# Mutating a minibinder against acetyl-coenzyme A synthetase

The target, acetyl-coenzyme A synthetase: MGRKDDVIKSSGYRIGPFEVESALLEHEAVLEAAITGVPDPIRGQIVKATIVLKAGYLPSDALKREIQNHVKRVTAPYKYPRLIDFTESLPKTASGKIRRAALR

The starting minibinder: SKAAIEAYGENHPAEEVLPELIDIYAPRVESLEKVSDKKLLEEFKLFRSAFNRMVILADYYKRKGADPKVLKRFKKLHKRFKKLEKRYKKRQ

None of these binders has been made or assayed, so every structure and every effect on binding is a prediction.

## Phe for Tyr25 and Leu40

With phenylalanine in place of both Tyr25 and Leu40, the binder ranks higher than the starting design and becomes the parent for further mutations. Either ring at position 25, on helix 2, rests against target Ser11, so the hydroxyl appears dispensable. Position 40 has no lasting target contact before or after, and the contacts leave the gain unexplained.

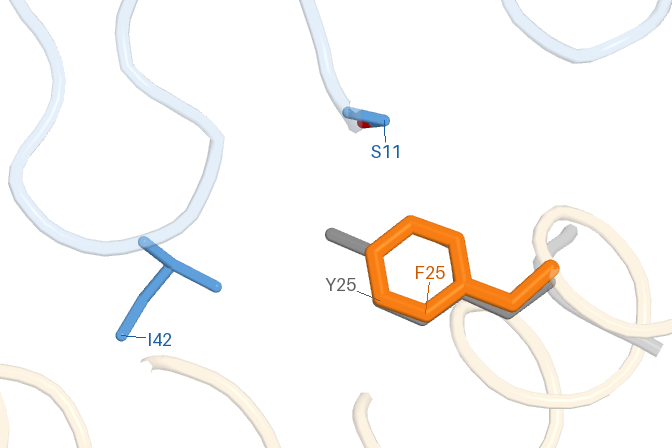
Phenylalanine (orange) in place of Tyr25 (gray), with target Ser11 and Ile42 (blue). Only one of the repeated predictions is pictured each time, with dashes for its possible hydrogen bonds; the discussion ignores those that don't recur across predictions.

## Met for Tyr8, Leu for Ile24, Val for Leu46

Methionine in place of Tyr8, leucine in place of Ile24 and valine in place of Leu46 are predicted to diminish binding sharply. In the parent, Tyr8 covers target Pro41 and Ile42, Ile24 meets target Tyr13 and Tyr78, and Leu46 lies across target Lys9, Gly12 and Arg14. Packing changes on three helices at once, and the candidate cannot be placed reliably.

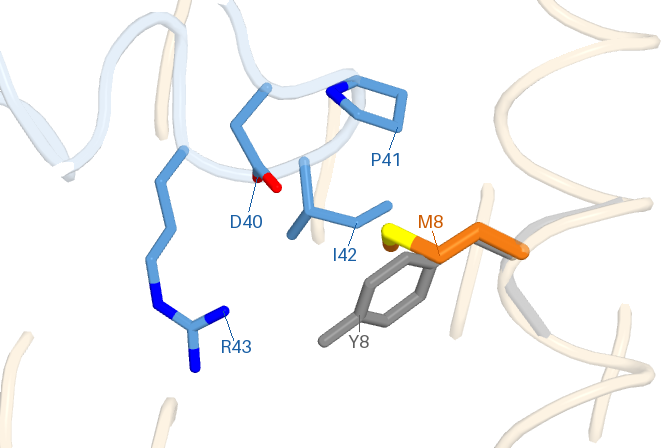
Methionine in place of Tyr8, overlaid on the parent's pose beside target Pro41 and Ile42.

## Lys for Arg28, Ala for Arg91

Lysine in place of Arg28, with alanine in place of Arg91, is predicted to boost binding, and both are kept. Lys28 preserves the packing against target Tyr13 and adds a backbone hydrogen bond to it. That bond is a plausible source of the gain, although position 91, which makes no stable target contact, could contribute indirectly.

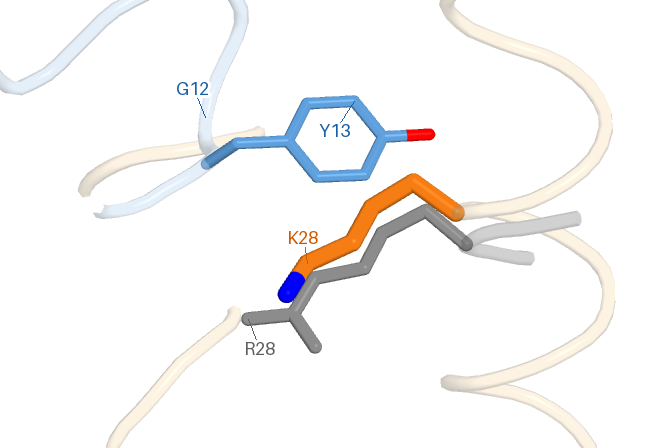
Lysine in place of Arg28, with target Gly12 and Tyr13.

## Val for Tyr8, Ser for Glu20, Tyr for Leu57

This candidate carries valine in place of Tyr8, serine in place of Glu20 and tyrosine in place of Leu57, and ranks far lower. Its pose is uncertain. The parent's Tyr8 hydrogen-bonds to target Asp40 and its Glu20 forms salt bridges with target Arg43 and Arg82, roles that valine and serine cannot fill. Tyrosine may also crowd target Ile42, where Leu57 sits.

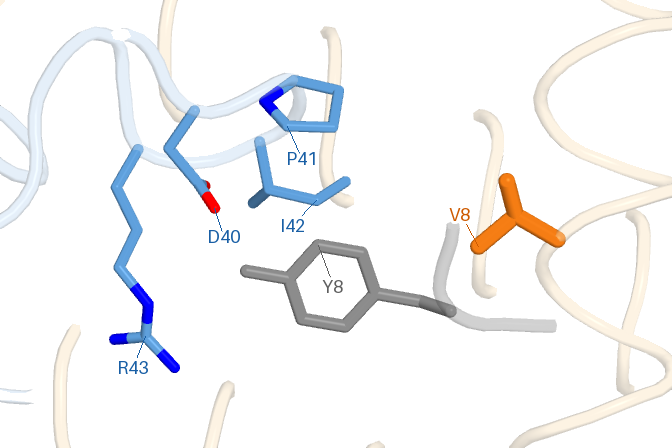
Valine in place of Tyr8, superimposed on the parent's pose near target Asp40 to Arg43.

## Thr for Pro27, Tyr for Leu46

Predicted binding diminishes with threonine in place of Pro27 and tyrosine in place of Leu46. Position 27 only grazes target Tyr13 either way. Tyr46 gains hydrogen bonds to the backbone of target Lys9 and Ser10 but gives up leucine's packing on target Arg14. The binder also loses Glu43's salt bridge to that arginine, Ala50's contact with target Ser11 and Arg53's packing on target Ile42, as though the larger ring displaces helix 3.

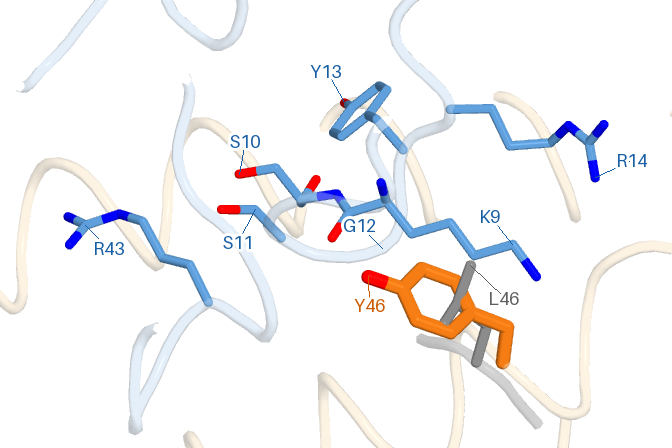
Tyrosine in place of Leu46, with target Lys9 to Arg14.

## His for Tyr8, Val for Leu46

Histidine in place of Tyr8 and valine in place of Leu46 send the candidate far down the ranking. His8 still reaches target Ile42 but lets go of target Asp40 and Pro41. Val46 merely brushes target Lys9, Gly12 and Arg14, and binder Glu43 loses its salt bridge. Both replacements seem too short for the surfaces they inherit.

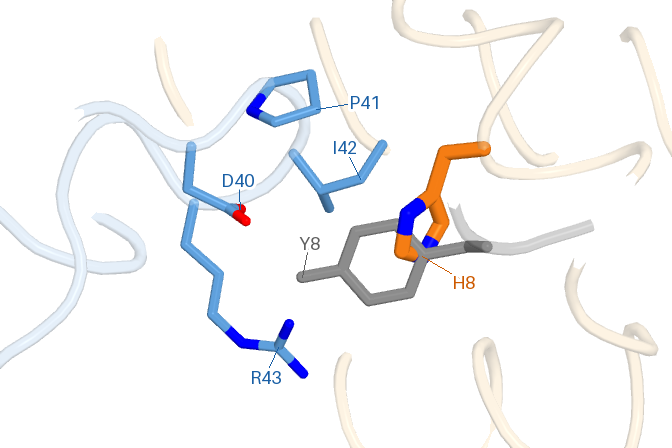
Histidine in place of Tyr8, with target Asp40 to Arg43.

## Ala for Pro27, Leu for Met54, Ile for Val55

With alanine in place of Pro27, leucine in place of Met54 and isoleucine in place of Val55, the candidate ranks higher and becomes the parent. None of these positions does more than skim the target. Elsewhere, binder Leu21 picks up target Arg43, while binder Arg53 stops packing against target Ile42. Alanine restores the backbone NH that proline lacks and may regularize helix 2, but its share cannot be separated from the others.

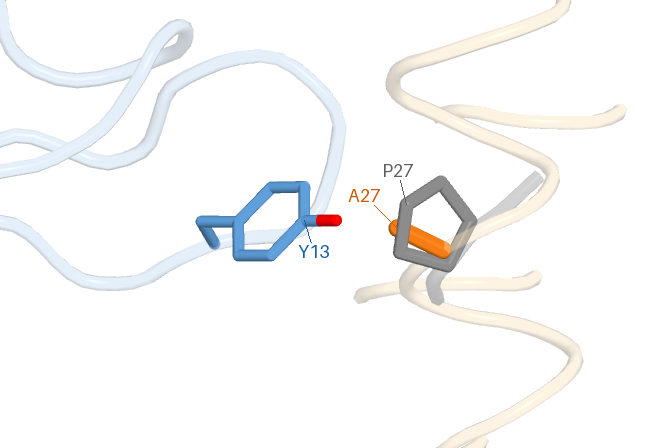
Alanine in place of Pro27, with target Tyr13.

## His for Glu20, Gln for Phe47

A large loss of binding is predicted for histidine in place of Glu20 with glutamine in place of Phe47. No dependable pose emerges. Histidine offers no negative charge to target Arg43 and Arg82. The parent's Phe47 hardly reaches target Ser11 and Gly12, so any harm from glutamine might lie in the binder's own packing.

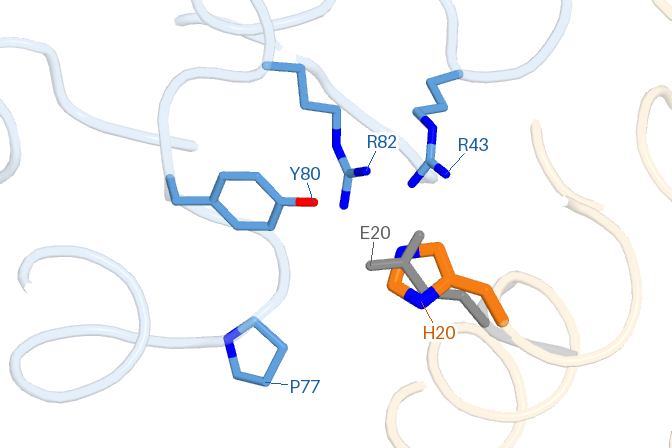
Histidine in place of Glu20, overlaid on the parent's pose near target Arg43 and Arg82.

## Asp for Glu42, Leu for Phe47

Aspartate in place of Glu42 and leucine in place of Phe47 leave the ranking essentially unchanged, and the parent stays. Both positions remain marginal, 42 near target Arg14 and 47 near target Gly12, and each keeps its chemical character. Binder Lys28, Leu46 and Arg53 gain some packing, with no net benefit predicted.

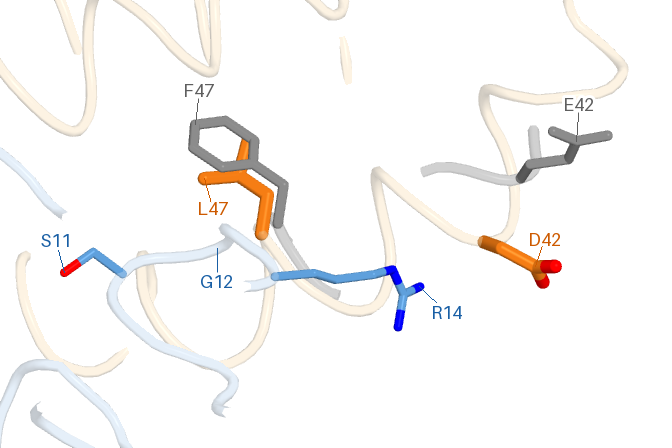
Leucine in place of Phe47 and aspartate in place of Glu42, with target Ser11, Gly12 and Arg14.

## Leu for Ile5, Gln for Leu21

The candidate with leucine in place of Ile5 and glutamine in place of Leu21 ranks much lower. Leu5 retains target Ile42 and adds target Pro41. Gln21, however, trades packing on target Ile42 and Arg43 for a hydrogen bond to target Ser11. Losing that hydrophobic cover is the likelier cost, and new contacts from binder Tyr8 and Arg53 do not rescue the candidate.

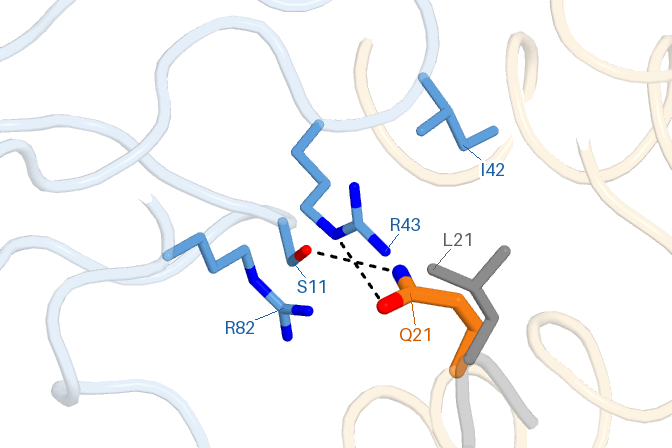
Glutamine in place of Leu21, with target Ser11, Ile42 and Arg43.

## Val for Glu20, Gln for Leu21

Valine in place of Glu20, together with glutamine in place of Leu21, is expected to diminish binding greatly. The binder's placement is unresolved. In the parent both residues engage target Arg43, one through charge and the other through packing, so the pair probably undermines that site in two ways.

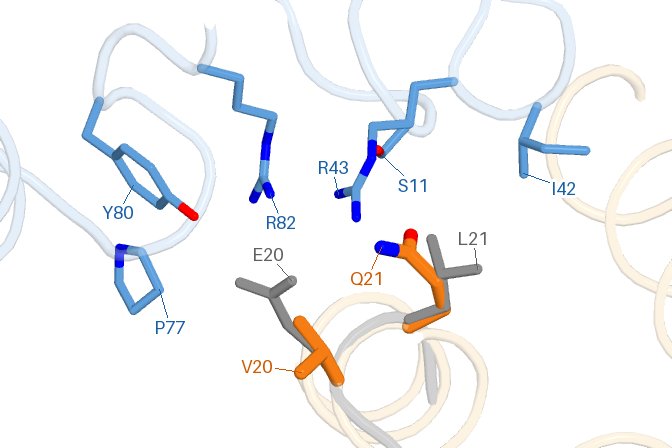
Valine in place of Glu20 and glutamine in place of Leu21, laid over the parent's pose by target Ile42, Arg43 and Arg82.

## Asp for Glu43, Ala for Leu57

With aspartate in place of Glu43 and alanine in place of Leu57, predicted binding holds about level, and neither is adopted. Asp43 forms a salt bridge with target Arg14, which Glu43 scarcely reaches in this parent. Ala57 still contacts target Ile42. Either both mutations matter little, or the bridge offsets the smaller hydrophobic side chain.

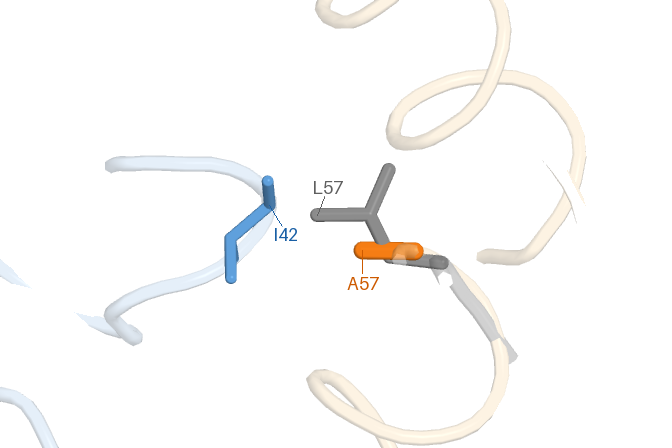
Alanine in place of Leu57, with target Ile42.

## Leu for Ile24, Tyr for Lys28 and Glu42

Leucine in place of Ile24 and tyrosine in place of both Lys28 and Glu42 rank far below the parent. Leu24 keeps the backbone hydrogen bond to target Tyr13 but loses the packing on target Tyr13 and Tyr78, suggesting that isoleucine's branching matters. Tyr28 still lies against target Tyr13, but hydrogen-bonds to the backbone of target Gly12 instead. Binder position 42 stays peripheral.

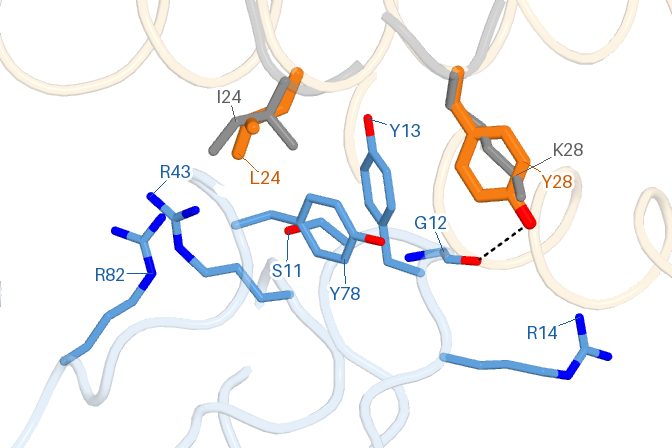
Leucine in place of Ile24 and tyrosine in place of Lys28, with target Gly12, Tyr13 and Tyr78.

## Met for Glu20, Thr for Leu46

Methionine in place of Glu20 and threonine in place of Leu46 steeply diminish predicted binding. Without a trustworthy pose, the explanation rests on chemistry. Methionine cannot form salt bridges with the target's arginines, and threonine is shorter and more polar than the leucine spanning target Lys9, Gly12 and Arg14.

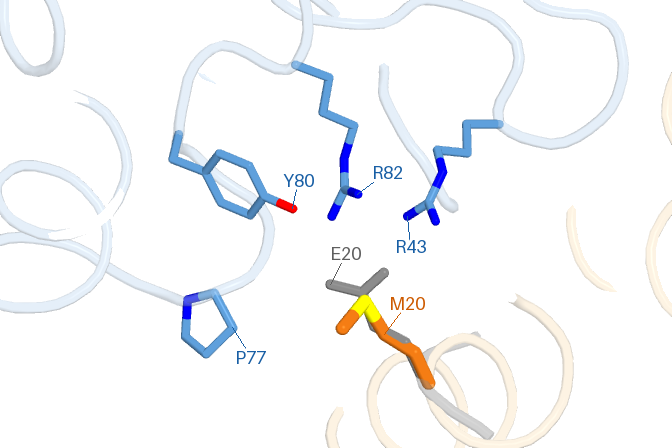
Methionine in place of Glu20, superimposed on the parent's pose beside target Arg43 and Arg82.

## His for Phe25, Phe for Leu46, Glu for Arg53

Combining histidine in place of Phe25, phenylalanine in place of Leu46 and glutamate in place of Arg53 gives a much lower ranking. The modelled complex is unreliable. The parent's Arg53 donates a hydrogen bond to the backbone of target Ile42, which a carboxylate cannot do. A more polar ring against target Ser11 and extra bulk at binder position 46 may add to the loss.

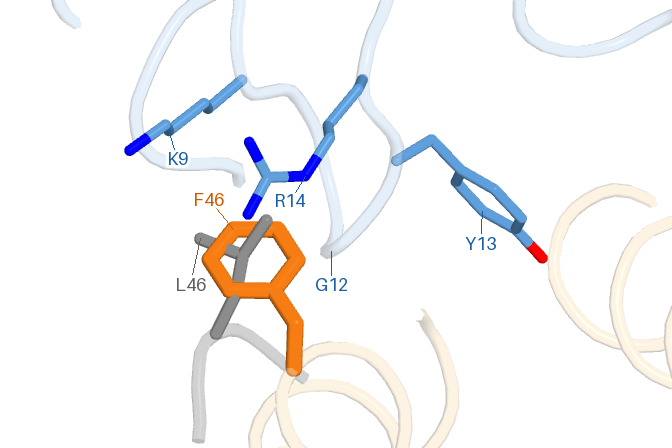
Phenylalanine in place of Leu46, with target Lys9, Gly12 and Arg14.

## His for Glu20, Asp for Leu57

Binding is predicted to diminish severely with histidine in place of Glu20 and aspartate in place of Leu57. The candidate finds no convincing pose. It removes the carboxylate from the target's arginines and introduces one where the parent meets target Ile42, a hydrophobic side chain unlikely to repay the cost of stripping water from a charge.

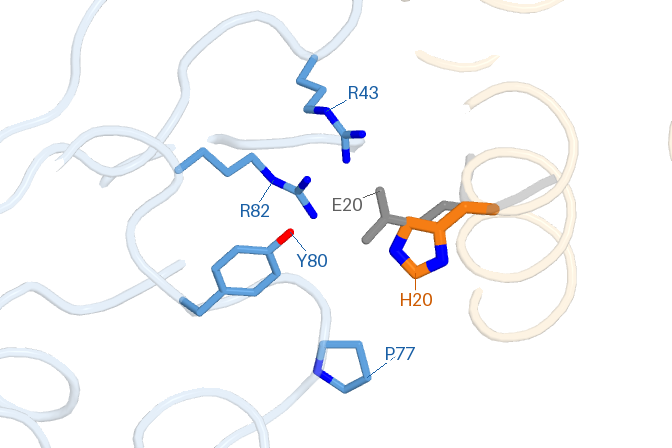
Histidine in place of Glu20, laid over the parent's pose with target Arg43, Pro77, Tyr80 and Arg82.

## Gln for Glu20, Leu for Phe25

Here glutamine in place of Glu20 accompanies leucine in place of Phe25, and the candidate ranks far lower. Neither new residue holds a target contact, and binder Ile24 loses target Tyr78. Glutamine has nearly glutamate's shape, which points to charge as the requirement, though losing the ring against target Ser11 may matter too.

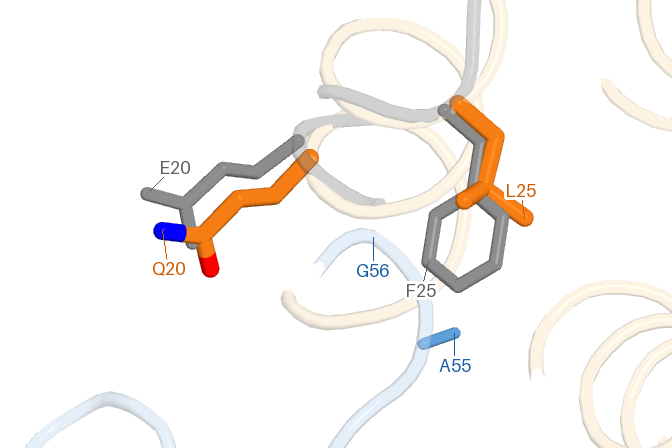
Glutamine in place of Glu20 and leucine in place of Phe25, with the parent overlaid on the new pose near target Ala55 and Gly56.

## Glu for Ile5, Trp for Leu46

Glutamate in place of Ile5 and tryptophan in place of Leu46 bring a large drop in predicted binding. The pose is too doubtful to read contacts from. Glutamate puts a charge where the parent covers target Ile42, and the indole may be too large for leucine's place over target Gly12.

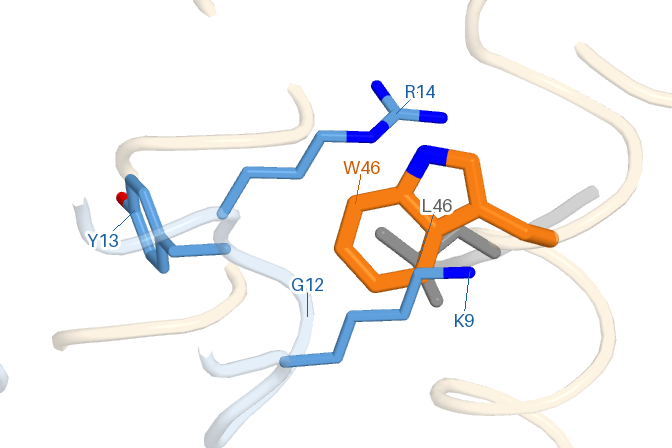
Tryptophan in place of Leu46, with target Lys9, Gly12 and Arg14.

## His for Arg53, Met for Leu57

With histidine in place of Arg53 and methionine in place of Leu57, the candidate ranks lower, and the parent is retained. Met57 maintains the contact with target Ile42. The shorter His53 only grazes target Pro41 and Ile42 and loses arginine's hydrogen bond to the target backbone, which is the more probable cause.

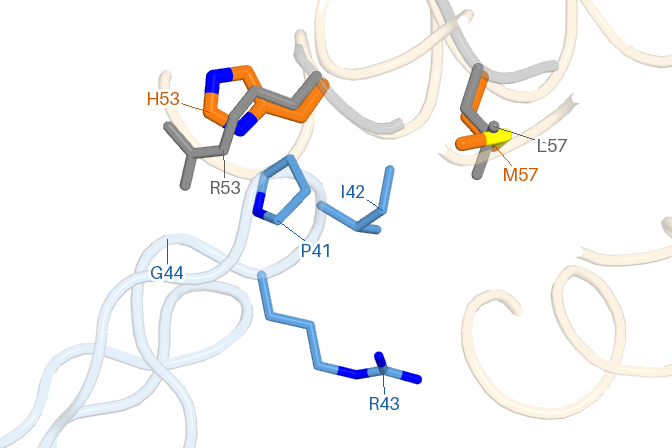
Histidine in place of Arg53 and methionine in place of Leu57, with target Pro41 to Gly44.

## The resulting design

The best design carries phenylalanine in place of Tyr25 and Leu40, alanine in place of Pro27 and Arg91, lysine in place of Arg28, leucine in place of Met54 and isoleucine in place of Val55. It ranks far higher than the start, and its interface is predicted with confidence.

Its sequence: SKAAIEAYGENHPAEEVLPELIDIFAAKVESLEKVSDKKFLEEFKLFRSAFNRLIILADYYKRKGADPKVLKRFKKLHKRFKKLEKRYKKAQ

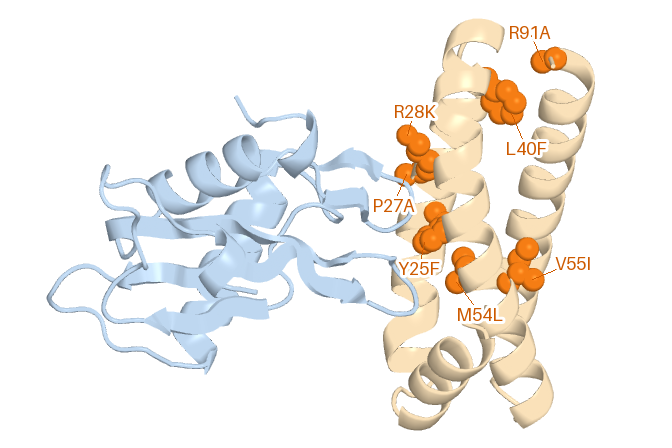
The whole complex, with the target pale blue, the binder pale orange and the side chains that differ from the start as orange spheres.

## What this target wants from a binder

Because the mutations come in groups, preferences at single positions are inferences. The predictions favor a hydrophobic collar around target Ile42, supplied by binder Ile5, Tyr8, Leu21 and Leu57, with binder Arg53 reaching the backbone of that loop. Tyrosine is preferred at position 8, while position 57 accepts alanine, at least alongside binder Asp43.

They also favor a negative charge at binder position 20, facing target Arg43 and Arg82: every candidate lacking Glu20 ranks far lower. At position 46 they favor leucine, whose size seems to suit the surface formed by target Lys9, Gly12 and Arg14, since candidates with smaller or aromatic residues there all fall behind. Along helix 2, the preferred set is Ile24 against target Tyr13 and Tyr78, Phe25 against target Ser11, Ala27 at the margin, and Lys28 against target Tyr13.

The predictions argue against neutralizing Glu20, resizing Leu46, shortening Arg53, or replacing the aliphatic residues around target Ile42 with polar or acidic ones. A new hydrogen bond does not appear to repay lost packing. The predicted gains come from conservative changes at the interface, combined with mutations outside it, that leave these central contacts in place.